Researcher: The surface this antibody Fv covers on a putative pterin-4-alpha-carbinolamine dehydratase takes in the target's N-terminal loop, the helix after it and part of a helix near the C-terminus.

The target is: MTERLSDTARKTVLGPLLDNGWELLGDRDAMRKTFKFKDFTEAFGWMTRAAMFAEKWDHHPEWSNTYNTVVVTLTTHDVDGLSALDAKLARKMDGL

The starting antibody is: VH: QVQLVQSGAEVKKPGASVKVSCKASGYTSTDHIMHWVRQAPGQGLEWMGYIFEFLDLINYHQNFKDRVTMTRDTSISTAYMELSRLRSDDTAVYYCARDGSYSGDKLKDYPWGQGTTVTVSS VL: DIVMSQSPSSLSASVGDRVTITCKSSQSFKSLLRNVDLFAWYQQKPGKSPKLLIYWASRRASGVPDRFSGSGSGTDFTLTISSLQPEDFATYYCQQYGLGLTFGQGTKLEIK

The two are predicted to dock like this:
């Protein structure tokens, strides 16, 4: 679980995420999505639920919260790029 | 130094099913795509589909999607391909093949199994 | 459907000859991370699993002799063997690996 996504896996795995609002960053092998909620309580509640999975998988996002908005960046520092763990967490976040 | 070791040859009758196993040895990896490819006698290579169980992704080629099931048991590092409702033209060698892994820009591993011969005859 | 068309289907040649095998893809497959084509060439001998020769259209896999070279981009690719050796008589397949796998129909290289 510590390798960059292969070329085949990358297209197969990232395609649907990009279609669902994730964006590849130009300056690093990472992806980002902005999540918007009704208010701060919903945003923070969502972050708490996401954090449970991040902790379970020992894989933590780079993220910030401003009121009802959460900006999430995913990458795997050990491999300086996107791994299957980033995709797994992104898919979970999209479904919370 | 990853090796993929497949189950032994099988002889089946039309209408039966076959389940081929593919065990990874050397080290265990669950974050790679496993492909299945078959080759009929004297014919080319035919892709059947893949499984990426770590992400719960499965994709079957249209020609097989009604008859093939691909699974993995990560506790024993083994992938399976099951083909049902066999017919004589399913006689082939069945291969598992893992997607490649890279160290920087150099391809490190791209293992194929040794193949499993399945013969379907009356 | 993705189609990979190889030419020729079979070829007779002598040891020492230069041979060229071509492959045409119905579409292009580029890496999302780098500017490379997701195309490969395989060698297969009777009773053996396919062996990777070339990936990224032109990069030799480890242990592959210098006489094997790949070229091309986009949808048109070429495998060249600059001086055939006795162990090179085999069947050769092109392959895209950008969206699932698709193989060409193969080129059987035989001793003349």
């Amino acid at each position: 679980m510590t390798e960059r996504l292969s070329d085949t896996a990358r297209k197969t795995v990232l395609g649907p995420l990009l279609d669902n609002g994730w964006e590849l960053l130009g300056d690093r092998d990472a992806m980002r999505k902005t999540f918007k909620f009704k208010d701060f309580t919903e945003a923070f509640g969502w972050m708490t639920r996401a954090a449970m999975f991040a902790e379970k998988w020992d894989h933590h996002p780079e993220w910030s919260n401003t009121y009802n908005t959460v900006v999430v960046t995913l990458t795997t520092h050990d491999v300086d790029g996107l791994s299957a763990l980033d995709a797994k967490l992104a898919r979970k976040m999209d479904g919370l | 130094q990853v090796q993929l070791v497949q189950s032994g040859a099988e002889v089946k009758k039309p209408g039966a099913s076959v389940k081929v196993s593919c065990k990874a040895s050397g080290y265990t990896s669950t974050d790679h795509i496993m492909h299945w490819v078959r080759q009929a006698p004297g014919q080319g290579l035919e892709w059947m589909g893949y499984i990426f169980e770590f992400l719960d992704l499965i994709n079957y080629h249209q020609n097989f999607k009604d008859r093939v099931t691909m699974t993995r048991d990560t506790s024993i590092s083994t992938a399976y391909m099951e083909l049902s409702r066999l017919r004589s033209d399913d006689t082939a060698v069945y291969y598992c093949a893992r997607d490649g892994s890279y160290s920087g820009d150099k391809l490190k591993d791209y293992p194929w199994g040794q193949g499993t011969t399945v013969t379907v005859s009356s | 459907d993705i189609v990979m068309s190889q030419s020729p289907s079979s070829l007779s040649a002598s040891v020492g000859d230069r041979v060229t095998i071509t492959c045409k893809s119905s579409q292009s497959f580029k890496s999302l991370l780098r500017n490379v084509d997701l195309f490969a060439w395989y060698q297969q001998k009777p009773g053996k699993s396919p062996k990777l020769l070339i990936y990224w259209a032109s990069r030799r896999a480890s242990g592959v002799p210098d006489r094997f070279s790949g070229s091309g981009s986009g949808t048109d690719f070429t495998l060249t063997i600059s001086s055939l050796q006795p162990e090179d008589f085999a069947t050769y397949y092109c392959q895209q690996y950008g969206l699932g796998l698709t193989f060409g129909q193969g080129t059987k290289l035989e001793i003349k």

Modeller: Every structure and binding outcome here is computed, not measured. Numbering is sequential along each chain, and each step is compared with the reference, the best design so far.

Researcher: Rate heavy-chain L55Q/D99S with light-chain W56R: helps, hurts, or neutral?

Modeller: It hurts predicted binding badly. In the reference, heavy-chain L55 lies against target V13, A87 and K88, heavy-chain D99 hydrogen-bonds to target S6, and light-chain W56 to target D7. The variant has no reliable pose, so its contacts are unknown and no single substitution can be blamed.

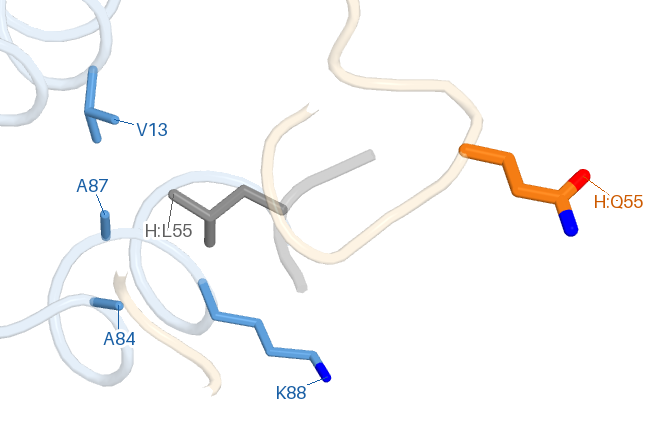
Heavy-chain L55Q overlaid on the reference pose, with the old side chain gray, the new one orange, and target V13, A84, A87 and K88 blue. Each close-up shows one of several predicted models, with close polar atoms joined by dashes; a bond that most other predictions lack is treated as absent in the text.

Researcher: Suppose someone swaps in light-chain R34Y. Is that an upgrade?

Modeller: Yes, a large predicted upgrade, and it becomes the reference. The arginine forms a salt bridge with target D7 but sits near the positive target R4. Tyrosine gives up the bridge to rest against R4 and hydrogen-bond to it. Replacing repulsion with a favorable contact probably outweighs that loss.

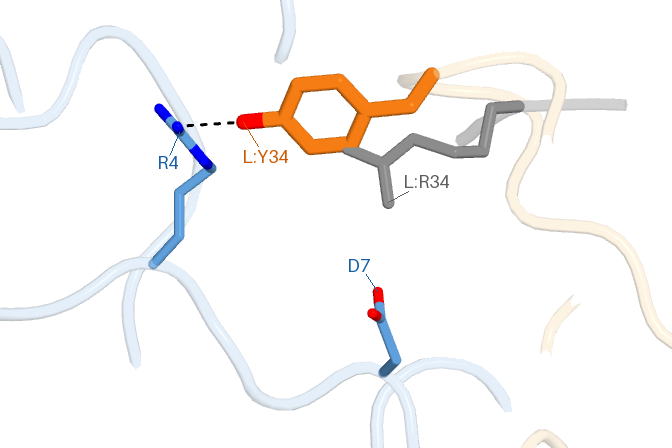
Light-chain R34Y with target R4 and D7.

Researcher: Is binding preserved, improved, or reduced following heavy-chain N59S?

Modeller: Reduced, in the prediction. This CDR-H2 asparagine grazes target T12, while the shorter serine holds no steady contact. Lost reach may matter, though so faint a contact is a thin explanation.

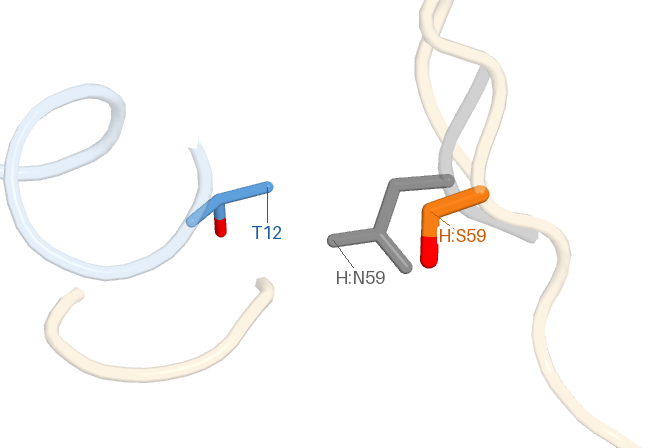
Heavy-chain N59S with target T12.

Researcher: Does heavy-chain E53P/G100R with light-chain G100I help, hurt, or change nothing?

Modeller: It helps predicted binding, and all three carry forward. Heavy-chain position 53 has no steady target contact either way. Heavy-chain position 100 trades a faint touch on target E3 for one on S6, and light-chain position 100 loses a backbone hydrogen bond to target T8. Elsewhere, heavy-chain S29 engages target M1. These contacts neither clearly explain the gain nor single out a substitution.

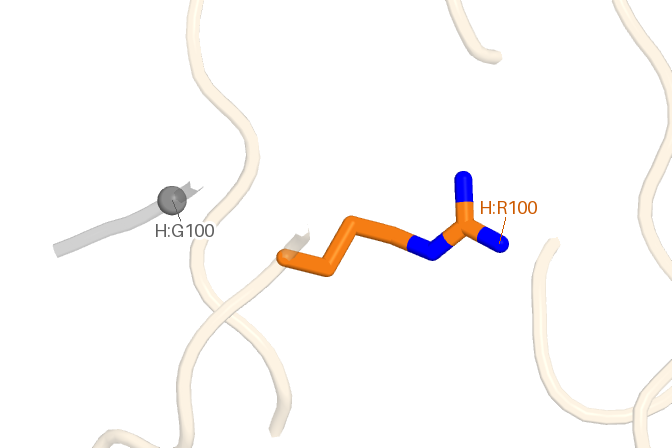
Heavy-chain G100R, with no target residue near enough to draw.

Researcher: Suppose heavy-chain R100G puts that glycine back. Is that an upgrade?

Modeller: No, a steep predicted downgrade, so the arginine matters in this background. Either residue only brushes target S6. With glycine, however, heavy-chain R98 loses its salt bridge to target E3, and heavy-chain Y102 leaves target L5. The arginine may act indirectly by shaping CDR-H3, which a flexible glycine could loosen.

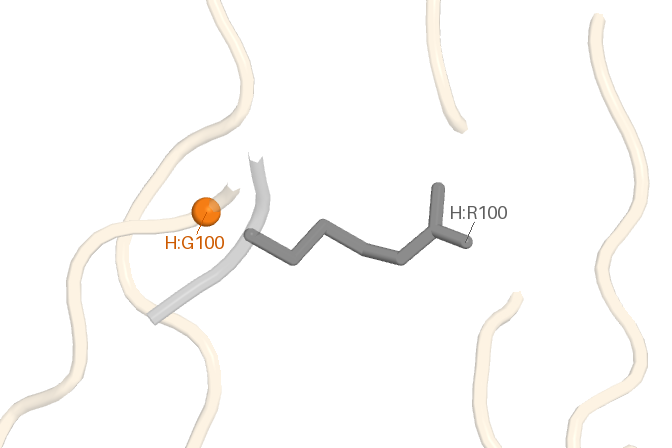
Heavy-chain R100G, with no target residue within drawing range.

Researcher: Is binding preserved, improved, or reduced after heavy-chain F54W/D99N/S101Y?

Modeller: Greatly reduced, as modelled. In the reference heavy chain, F54 rests on target A84, L85 and K88, D99 hydrogen-bonds to target S6 and T8, and S101 skims target E3. Larger rings might crowd the site, and asparagine removes a charged acceptor, but without a dependable pose these remain guesses.

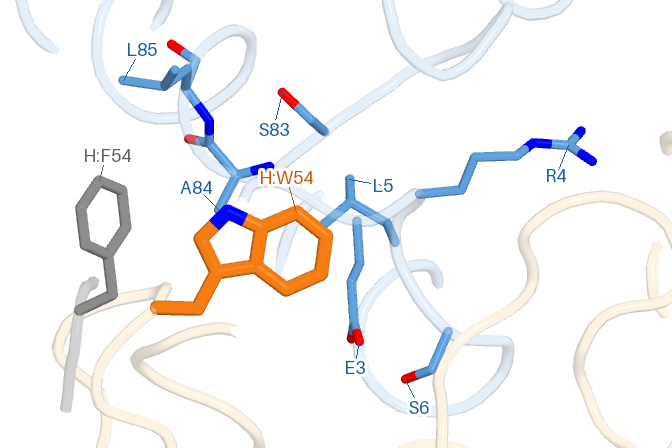
Heavy-chain F54W overlaid on the reference pose, with target residues including S83, A84 and L85.

Researcher: How does heavy-chain H32S rate?

Modeller: Neutral for predicted binding, so the reference stays. Histidine and serine both make only glancing contact with target E3, suggesting that the ring adds little here.

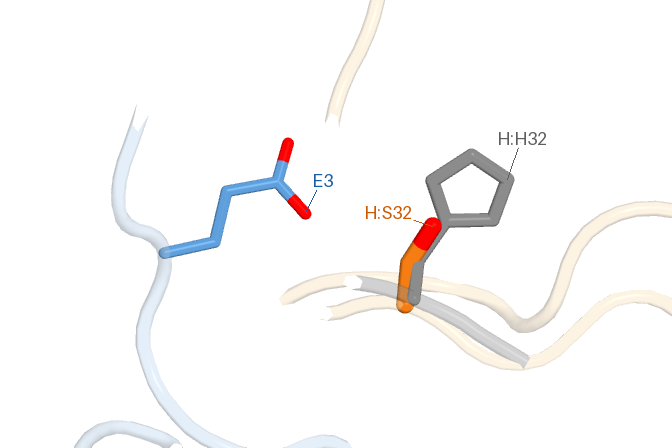
Heavy-chain H32S with target E3.

Researcher: Would heavy-chain L55K/Y110L with light-chain G98A be an upgrade?

Modeller: No, a large computed downgrade, with no trustworthy pose. In the reference, heavy-chain L55 nestles against target V13, A84 and K88, and its backbone hydrogen-bonds to target R91. Lysine would bring positive charge to a partly nonpolar, already positive patch. But heavy-chain Y110, which grazes target E3, and light-chain G98, near target T8 and K11, also change, so the cause is unresolved.

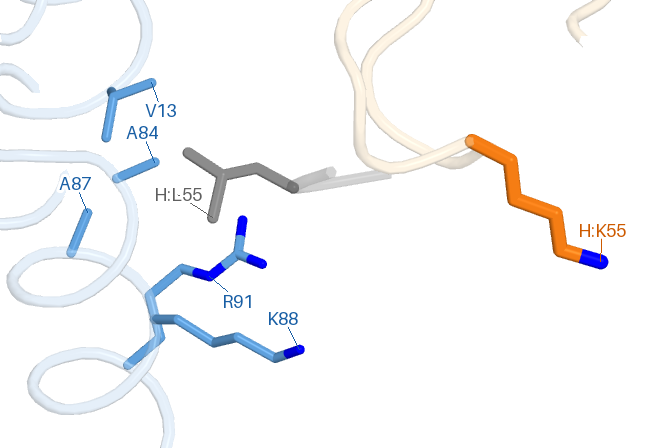
Heavy-chain L55K overlaid on the reference pose, with target V13, A84, A87, K88 and R91.

Researcher: Does heavy-chain S29I preserve, improve, or reduce binding?

Modeller: It sharply reduces predicted binding. The CDR-H1 serine touches target M1 and hydrogen-bonds to its backbone, whereas isoleucine has no hydroxyl and keeps no steady contact. The salt bridge from heavy-chain R98 to target E3 also disappears, so the cost may reflect a wider shift.

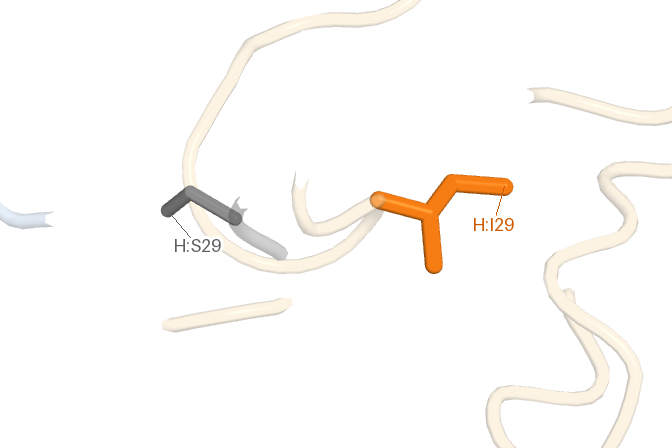
Heavy-chain S29I, with the old binder overlaid on the new pose and no target residue near enough to draw.

Researcher: Rate heavy-chain R100S: helps, hurts, or neutral?

Modeller: It hurts in the prediction, though less than glycine does. Serine brushes target S6 just as arginine does, yet heavy-chain R98 again loses target E3. That fits an indirect role for arginine, with serine perhaps loosening the loop less than glycine.

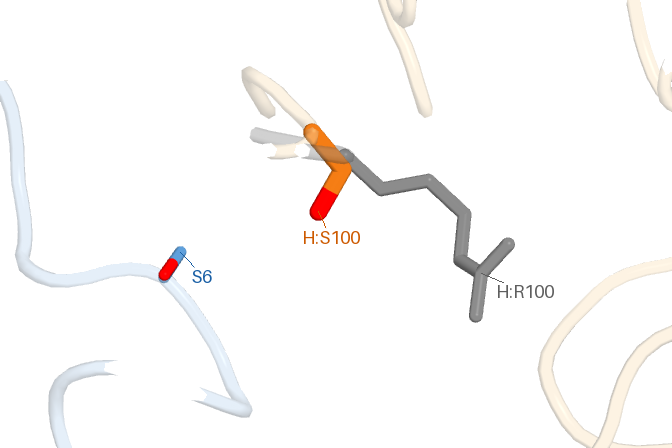
Heavy-chain R100S with target S6.

Researcher: Suppose the step is heavy-chain Y102M. Is that an upgrade?

Modeller: No, a major predicted downgrade. The tyrosine lies along target R4, L5, S6 and D7 and hydrogen-bonds to D7, while methionine only just reaches R4. This stretch seems to suit a broad ring with a polar tip, and methionine offers neither.

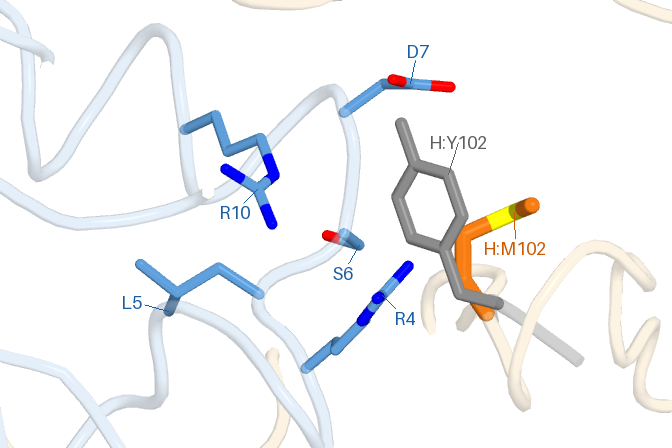
Heavy-chain Y102M with target R4, L5, S6, D7 and R10.

Researcher: Is binding preserved, improved, or reduced following heavy-chain R98E with light-chain Y97Q/G98T?

Modeller: Much reduced, as computed. Glutamate replaces the salt-bridge partner of target E3 and could repel it. In the reference, light-chain Y97 leans on target D7, and light-chain G98 skims target T8 and K11. The variant cannot be placed reliably, and the three effects cannot be separated.

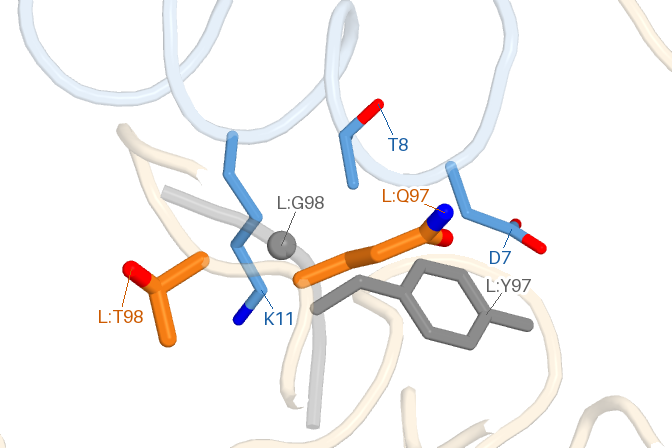
Light-chain Y97Q/G98T with target D7, T8 and K11.

Researcher: How does heavy-chain S29T/F54G/R98K rate?

Modeller: It hurts predicted binding severely. Threonine loses target M1, and glycine exchanges the phenylalanine's packing against target A84, L85 and K88 for a faint touch on K88. Lysine keeps the salt bridge to target E3. Lost nonpolar burial is a plausible cause, but this step does not isolate it.

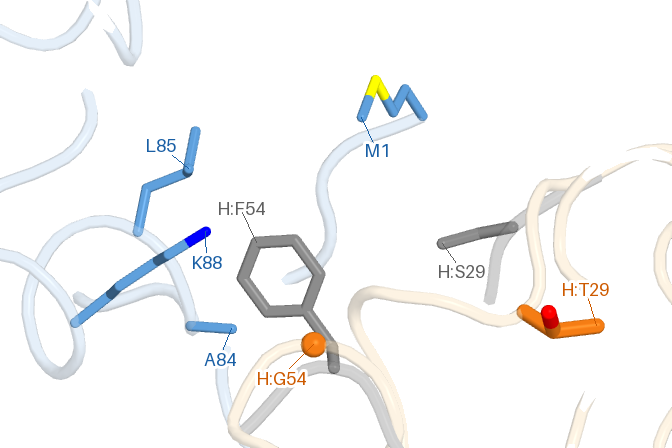
Heavy-chain S29T/F54G with target M1, A84, L85 and K88.

Researcher: Would swapping in light-chain Y97I be an upgrade?

Modeller: Yes, a predicted upgrade, and it becomes the reference. Both side chains sit against target D7, so the gain may arise elsewhere: light-chain L32 now meets target L24, and light-chain Y34 regains its hydrogen bond to target R4. Heavy-chain S29 lets go of target M1, suggesting that this contact is dispensable.

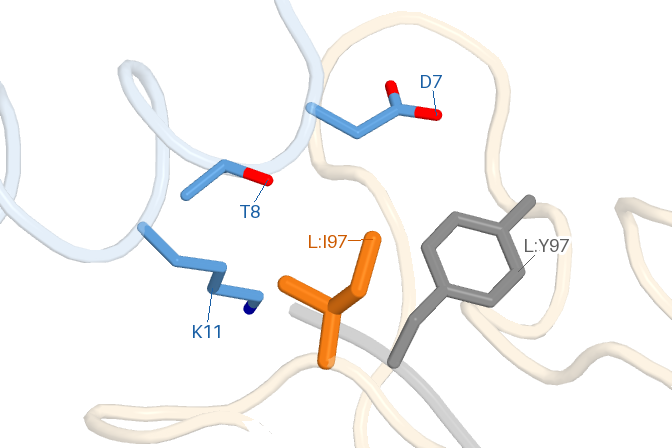
Light-chain Y97I with target D7, T8 and K11.

Researcher: Is binding preserved, improved, or reduced after heavy-chain D99E with light-chain L33T/G98S?

Modeller: Strongly reduced, in the prediction. Glutamate still hydrogen-bonds to target T8 but no longer to S6. Threonine trades the leucine's contact with target D29 for R10 and L24, hydrogen-bonding to R10, and serine grazes target K11 much as glycine does. Heavy-chain F52, L57 and Y102 lose packing against target V13, R91 and L5, respectively. New polar contacts apparently fail to compensate, though no substitution is isolated.

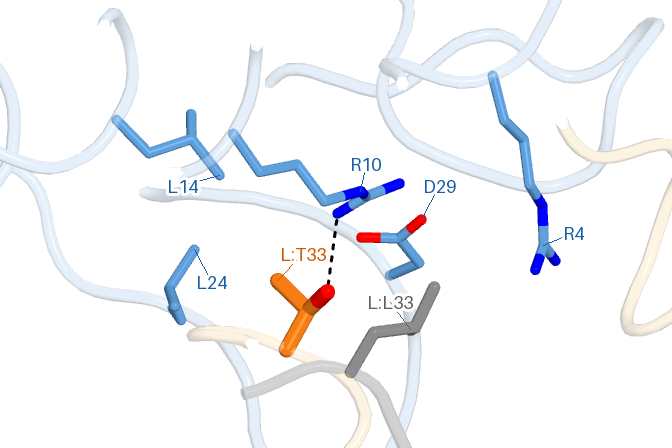
Light-chain L33T with target R4, R10, L14, L24 and D29.

Researcher: Which design is best overall?

Modeller: The one carrying heavy-chain E53P/G100R and light-chain R34Y/Y97I/G100I. Its predicted binding is far better than the start's, and its interface is modelled with confidence.

Its sequence is: VH: QVQLVQSGAEVKKPGASVKVSCKASGYTSTDHIMHWVRQAPGQGLEWMGYIFPFLDLINYHQNFKDRVTMTRDTSISTAYMELSRLRSDDTAVYYCARDRSYSGDKLKDYPWGQGTTVTVSS VL: DIVMSQSPSSLSASVGDRVTITCKSSQSFKSLLYNVDLFAWYQQKPGKSPKLLIYWASRRASGVPDRFSGSGSGTDFTLTISSLQPEDFATYYCQQIGLILTFGQGTKLEIK

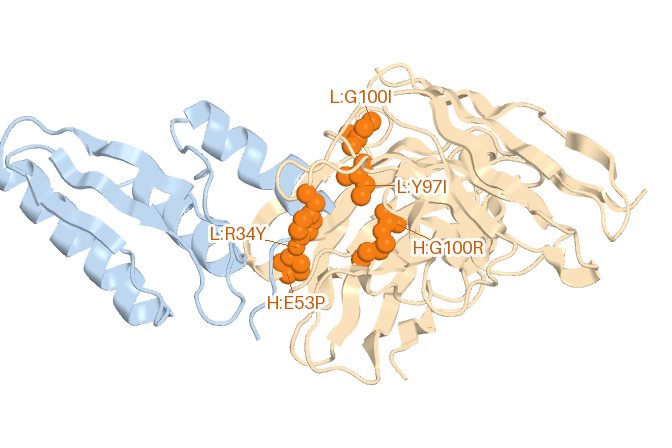
The final complex, with the target pale blue, the binder pale orange and side chains that differ from the start as orange spheres.

Researcher: What does this target want from a binder?

Modeller: Single substitutions give the clearest evidence. The predictions favor tyrosines at light-chain 34 and heavy-chain 102, combining packing with hydrogen bonds along target R4 to D7. They also favor light-chain I97 and heavy-chain R100, S29 and N59, for reasons that may be indirect.

The modelled contacts further suggest keeping positive heavy-chain R98 for target E3, the short acceptor heavy-chain D99 for target S6 and T8, and the donor light-chain W56 for target D7. Nonpolar heavy-chain F52, F54, L55 and L57 cover target V13 and the helix from A84 to R91. The predictions argue against positive charge beside target R4 and against shrinking heavy-chain R100. Less certainly, since those substitutions come in groups, they disfavor an acid at heavy-chain 98 and stripping or charging the nonpolar CDR-H2 patch.